The target is a nucleoside-diphosphate sugar epimerase from Paenibacillus, or possibly one domain of it. The site runs along its helices, where leucines, valines and alanines lie among polar and charged residues.

Target sequence: MEREKDALVRHISRSHLELAKILHYKSEVAAHMAGLIGQIPDKNPAFADNETLLSQSVNVTRNVTSYLSSLADLEEALATNLGLVVKELESGEGDE

The first working design is a 64-residue, two-helix minibinder: MEELSELLEEIAEEIVESREELNEVVDEQEGEPLSSESLEEVAELLRTISSRLRIWAREVEELI

Co-folded model of the target and the binder:
């Protein structure tokens, strides 16, 4: 059905809105951690606590890197699938 | 961390803009089914976003 293409694009559009919400949430988490790290005093460091917080900051950053890479893969896969749909439309209008 | 937060906000804003572009493609159809040309336009937009996300992933990794 031709309306399946419209539904697909609208689904992708809604998915992008949800992705933006997730990215915003992760930004808030990062900002909160930045505030905690900024409260580490140079004069009176709690040695183990400071190292743990900074280590968790690295872990969060790596998780975000992985998340962004997965989103890039998802976006590329969606683009490829749309290209296949275009080819099917052109074939469906022809003899195939 | 502050740099990560700022970068994520920038990414989120660009994703919202891409959503608006997707909606405009659908709106330009004026209720008609999407053409092959419009679908190719969407595919190109998604591929562009994919490339930008890969660049951003590297920028985030460099914050480590």
């Amino acid at each position: 059905m031709e309306r399946e293409k419209d539904a697909l694009v609208r689904h992708i559009s809604r998915s992008h809105l949800e992705l933006a919400k997730i990215l915003h949430y992760k930004s808030e988490v990062a900002a909160h951690m930045a505030g905690l790290i900024g409260q580490i005093p140079d004069k009176n460091p709690a040695f183990a606590d400071n190292e743990t917080l900074l280590s968790q900051s690295v872990n969060v950053t790596r998780n975000v890197t992985s998340y962004l890479s997965s989103l890039a893969d998802l976006e590329e896969a969606l683009a490829t699938n749309l290209g296949l749909v275009v080819k099917e439309l052109e074939s469906g209008e022809g003899d195939e | 961390m502050e740099e990560l937060s700022e970068l994520l906000e920038e990414i989120a804003e660009e994703i919202v803009e891409s959503r608006e572009e997707l909606n405009e493609v659908v709106d330009e159809q004026e209720g008609e089914p999407l053409s092959s040309e419009s679908l190719e336009e969407v595919a190109e937009l998604l591929r562009t976003i994919s490339s930008r996300l890969r660049i951003w992933a590297r920028e985030v990794e460099e914050l480590i």

All structures and binding effects here are computed, so experiments might disagree. Edited residues belong to the binder, and the residues they touch belong to the target.

What do L46Y and I64E do? Leu46, in the second helix, rests against Ile12, Leu78 and Ala79, while the terminal Ile64 meets Thr61 and Arg62. The mutant underperforms in silico and cannot be placed reliably. Tyrosine may crowd a nonpolar patch, or glutamate may replace isoleucine's packing poorly.

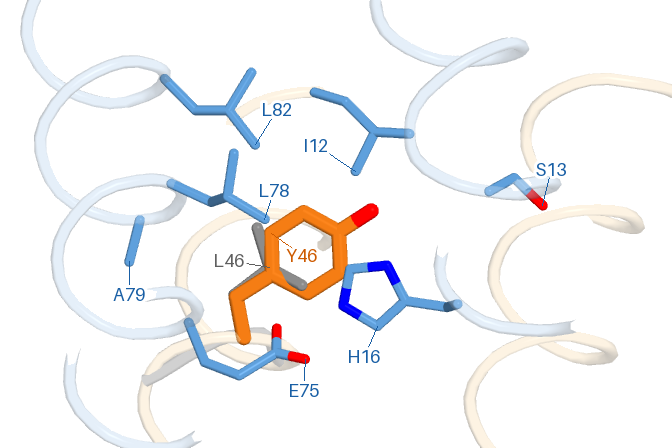
L46Y near target Ile12, Leu78 and Ala79, with the old side chain gray, the new one orange and target residues blue. Dashes in these pictures mark polar contacts in a single prediction; the description keeps to bonds found in a majority of the models.

How do V26Q and I64D fare? Val26, in the first helix, touches Val9 and Arg10, and Ile64 lies against Thr61 and Arg62. The predicted effect is strongly negative. The binding arrangement is uncertain, but both edits put polar groups where nonpolar packing probably matters.

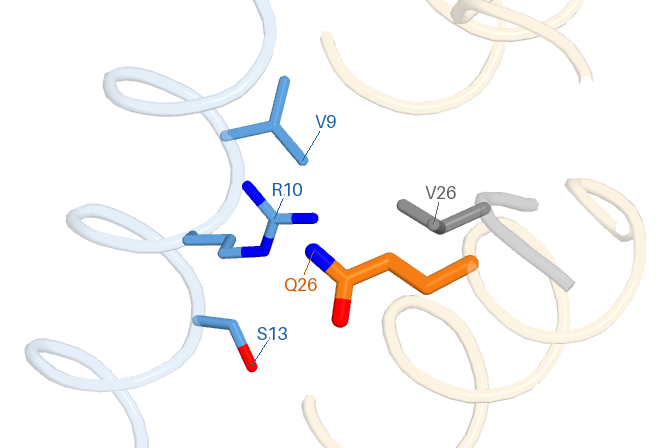
V26Q beside target Val9, Arg10 and Ser13.

What about L8F with R54N? Leu8, in the first helix, sits among Lys26, Ser27 and Val64. Arg54, in the second, touches Ala72 and forms salt bridges with Asp73 and Glu76. The pair is expected to reduce affinity sharply, and no dependable pose emerges. Neutral asparagine cannot form those bridges, and phenylalanine may be too bulky.

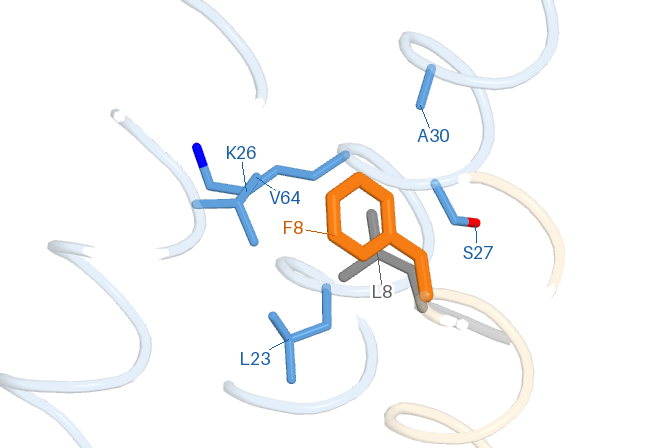
L8F among target Lys26, Ser27 and Val64.

What follows from A43G and R47Q in the second helix? Ala43 contacts Ala79 and Leu82, while Arg47 touches Ala79 and pairs with Glu76. This mutant is computed to be unfavorable. Gly43 only grazes its neighbors, and Gln47 keeps Ala79 but loses the salt bridge. New packing between binder Ser36 and target Leu89 apparently cannot compensate.

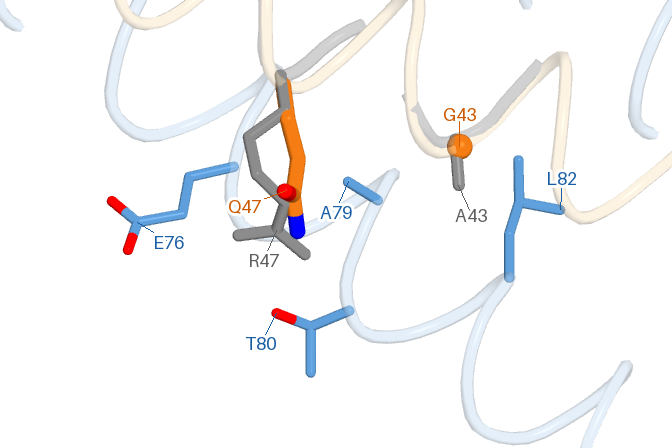
R47Q and A43G facing target Glu76, Ala79 and Leu82.

How does the working design respond to L8K and E9N? Leu8 meets Lys26, Ser27 and Val64, and Glu9 hydrogen-bonds to His24 and Ser27. The edits are predicted to be very harmful, leaving the pose unresolved. Burying lysine's charge could be costly, and the shorter asparagine may miss glutamate's partners.

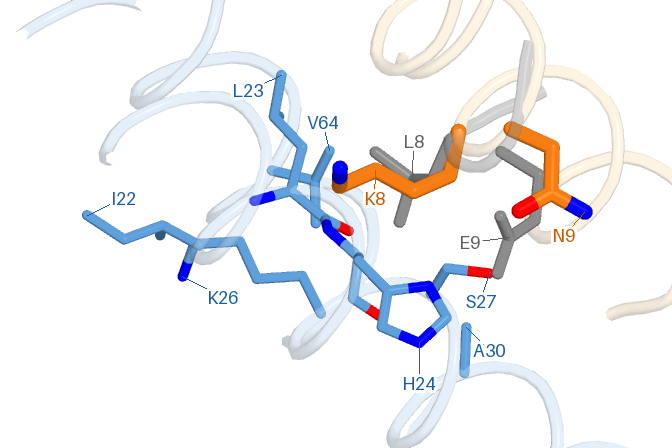
L8K and E9N, laid onto the earlier design's pose, near target His24, Lys26, Ser27 and Val64.

What happens with V26N and S36E? Val26 lies against Val9 and Arg10, whereas Ser36, early in the second helix, just brushes Val86 and Leu89. The mutant underperforms badly in silico, with no trustworthy placement. Losing valine's packing is one plausible cause, and repulsion between the new glutamate and target Glu90 is another.

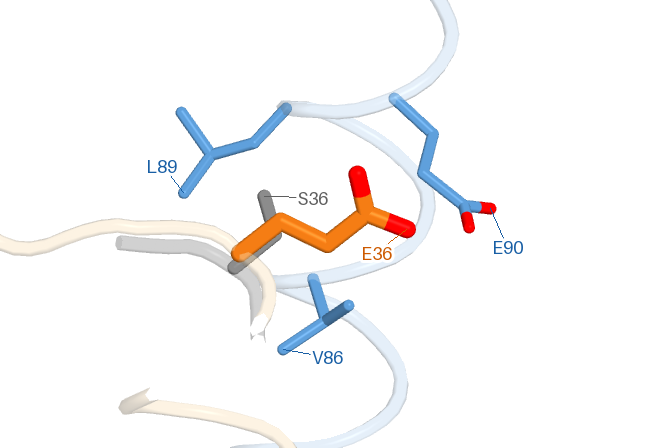
S36E near target Val86, Leu89 and Glu90.

What comes of S5Q and I15F in the first helix? Ser5 hydrogen-bonds to Ser27 and touches Ala30 and Ala31, while Ile15 meets His16 and Ala20. The pair is expected to enhance affinity and enters the working design. Gln5 rests on Ser27 and Ala31 without the hydrogen bonds. Phe15 keeps isoleucine's partners and adds Leu19, Leu23 and Leu71, and binder Asp27 gains a salt bridge to target Arg10. The ring plausibly fills a leucine-lined hollow, though neither edit is tested alone.

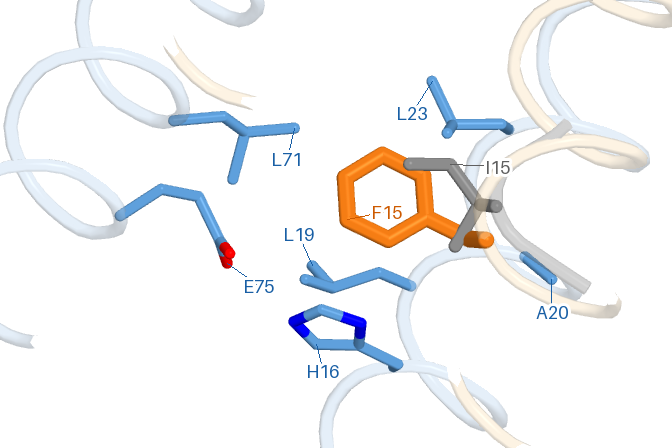
I15F among target His16, Leu19, Ala20, Leu23 and Leu71.

What if L4A accompanies A43L? Leu4, early in the first helix, touches Ala30 and Val64, and Ala43 touches Ala79. The result is computed to be highly unfavorable. Leu43 additionally reaches Leu82 and Gly83, but Ala4 holds no stable contact, and binder Phe15 loses target Leu71. The mutant may lose an anchor, or Leu43 may wedge the helices apart.

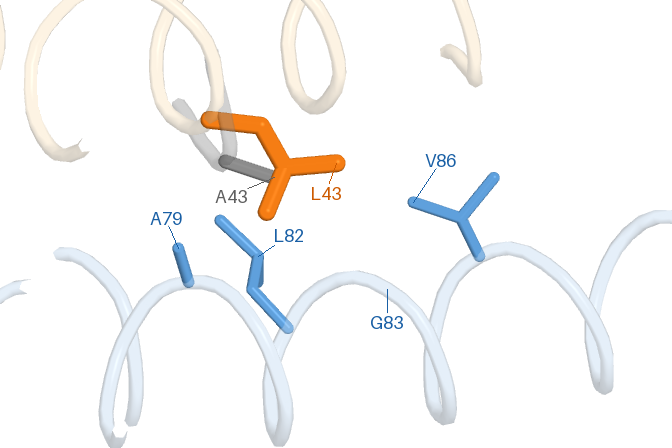
A43L opposite target Ala79, Leu82 and Gly83.

Where do L8V and L53W lead? Leu8 contacts Lys26, Ser27 and Val64, while Leu53, in the second helix, covers Leu71 and Ala72. The predicted effect is negative and large. Val8 retains only Ser27, and Trp53 lies against Glu75 instead. Despite new contacts elsewhere, valine seems too short and tryptophan too large to replace these leucines.

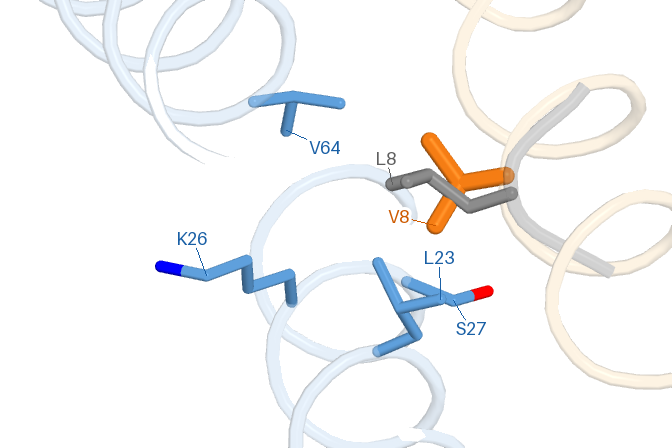
L8V near target Lys26, Ser27 and Val64.

How do the adjacent edits F15Q and V16Y compare? Phe15 spans His16, Leu19, Ala20, Leu23 and Leu71, while Val16 hardly reaches Ala20. Together they are predicted to be harmful. Gln15 keeps only Ala20 and Leu23, Tyr16 stays peripheral, and binder Ser18 loses its hydrogen bond to target His16. Reduced nonpolar packing is the likely cost.

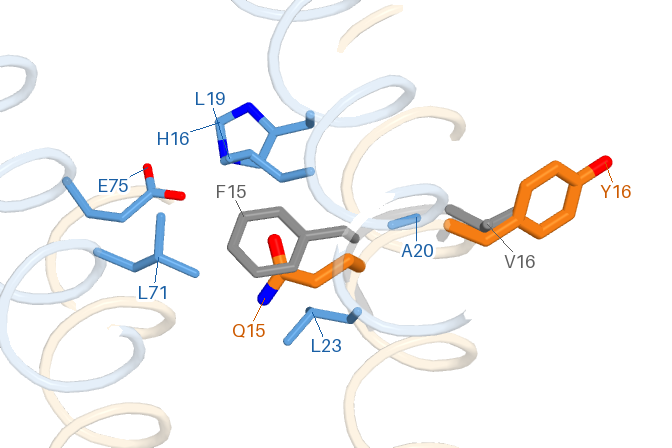
F15Q and V16Y by target His16, Leu19, Ala20 and Leu23.

What is the effect of V26Y with V60Q? Val26 now touches Asp6, Val9 and Arg10, and Val60, late in the second helix, meets Thr61, Val64 and Thr65. The edits are expected to reduce affinity greatly. Tyr26 finds no lasting partner, Gln60 merely skims the threonines, and binder Leu22 loses target Val9 and His16. Tyrosine may not fit valine's space.

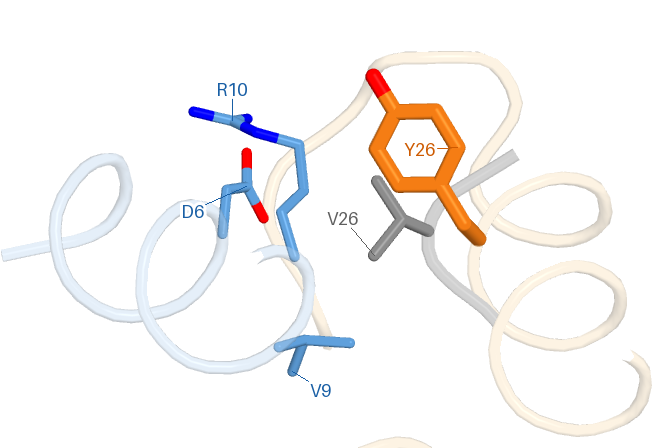
V26Y beside target Asp6, Val9 and Arg10.

What about M1S and V60A? The N-terminal Met1 lies against Ala30, Met33, Ala34 and Ser57, and Val60 against Thr61, Val64 and Thr65. This mutant outperforms the working design in silico and replaces it. Both new residues make only glancing contact, but binder Ala57 regains target Leu68, and binder Leu34 recovers a backbone hydrogen bond to target Asp6. Smaller ends may let the binder settle, although the edited residues' own contacts do not explain the gain.

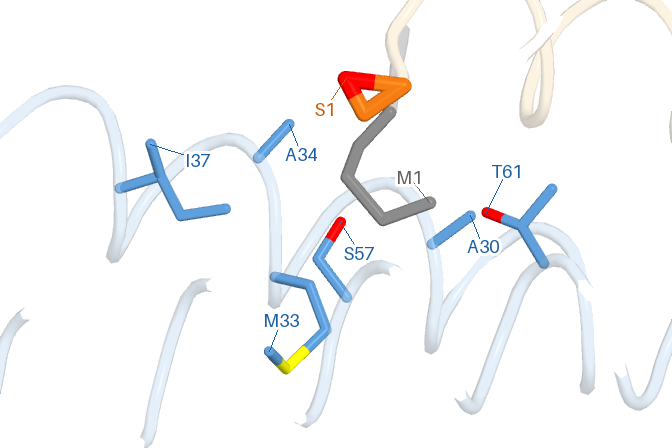
M1S near target Ala30, Met33, Ala34 and Ser57.

How do L8I and R19E fare? Leu8 touches Lys26, Ser27 and Val64. Arg19, midway along the first helix, rests on Ser13 and Leu17, with a backbone hydrogen bond to Ser13. The edits are predicted to be harmless but bring no clear gain, so neither is kept. Ile8 preserves leucine's contacts and adds Leu23, and Glu19 preserves arginine's, suggesting that these depend little on charge.

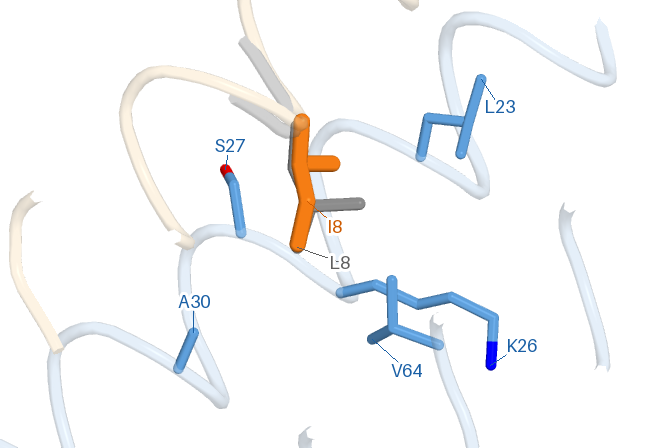
L8I among target Leu23, Lys26, Ser27 and Val64.

What do E2M and R19A do? Glu2, at the start of the first helix, scarcely meets Ala34, while Arg19 contacts Ser13 and Leu17. The predicted effect is positive, and both edits join the working design. Met2 remains marginal, and Ala19 keeps arginine's contacts. Binder Val16 now reaches target Leu17, and binder Asn23 hydrogen-bonds to target Arg10. Compact, helix-friendly alanine may allow a closer fit, but the credit cannot be divided between the edits.

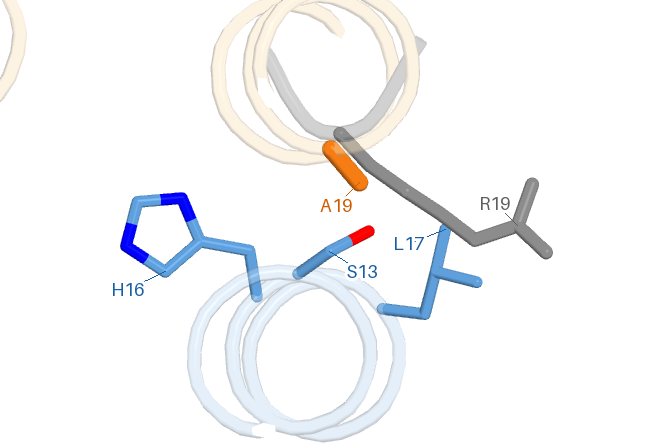
R19A facing target Ser13, His16 and Leu17.

What happens with A19P and L53Y? Ala19 sits against Ser13 and Leu17, and Leu53 against Leu71 and Ala72. The combination is computed to be very unfavorable. Tyr53 adds Glu75, while Pro19 trades Ser13 for His16, and binder Glu9 loses its hydrogen bonds to target His24 and Ser27. Proline, lacking a backbone amide hydrogen, probably distorts the first helix.

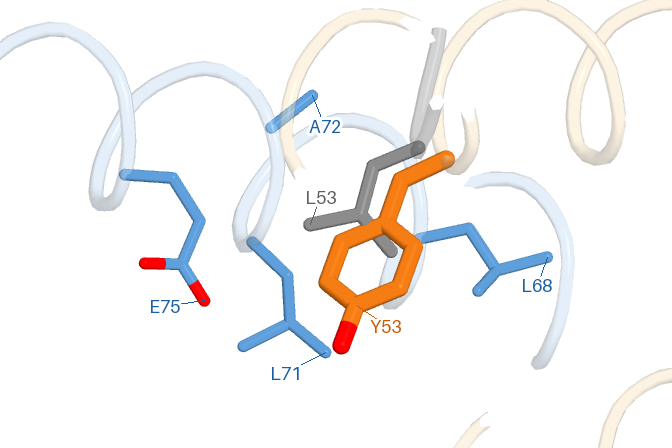
L53Y by target Leu71, Ala72 and Glu75.

What comes of Q5A and I11P in the first helix? Gln5 touches Ser27 and Ala31, and Ile11 spans Leu23 and Leu68. In silico, the mutant underperforms by a wide margin. Ala5 meets Ala30 and Ala31 and makes a backbone hydrogen bond to Ser27, but Pro11 loses Leu68, and binder Ala12 and Val16 lose their packing. A bend caused by proline could account for this.

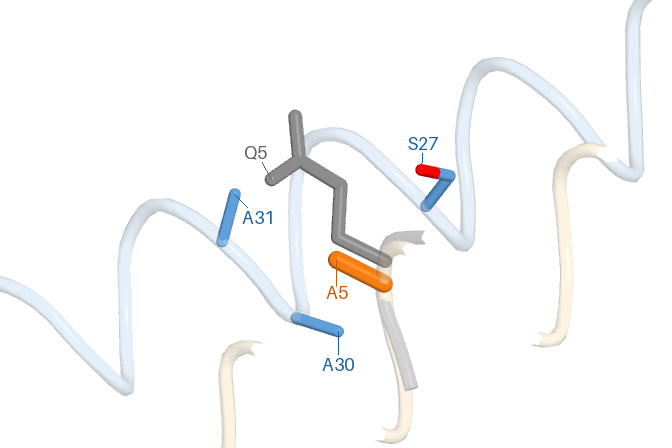
Q5A near target Ser27, Ala30 and Ala31.

The best design overall carries M1S, E2M, S5Q, I15F, R19A and V60A, and far outperforms the start in silico: SMELQELLEEIAEEFVESAEELNEVVDEQEGEPLSSESLEEVAELLRTISSRLRIWAREAEELI

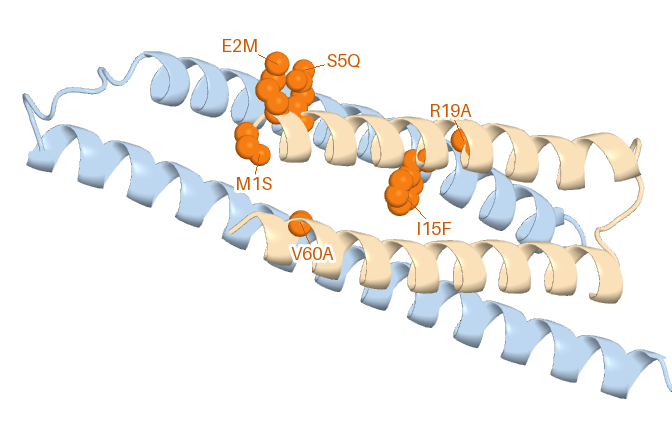
The final complex, with the target pale blue, the binder pale orange and side chains that differ from the start as orange spheres.

What, then, does this target want from a binder? The predictions favor two unbroken helices with closely fitted nonpolar side chains. On the binder, that means leucine at position 4, leucine or isoleucine at 8, phenylalanine at 15, valine at 26, and leucines at 46 and 53. Small residues suit binder positions 1, 19 and 60, and alanine suits 43. Around this core, the favored design keeps hydrogen bonds from binder Glu9 to target His24 and Ser27, along with salt bridges from binder Asp27 to target Arg10 and from binder Arg54 to target Asp73 and Glu76.

The predictions disfavor proline within the first helix, polar replacements at binder positions 8, 15, 26 and 64, and aromatic rings at 8, 26, 46 and 53. Because every mutant carries a pair of edits, each single-position preference remains an inference.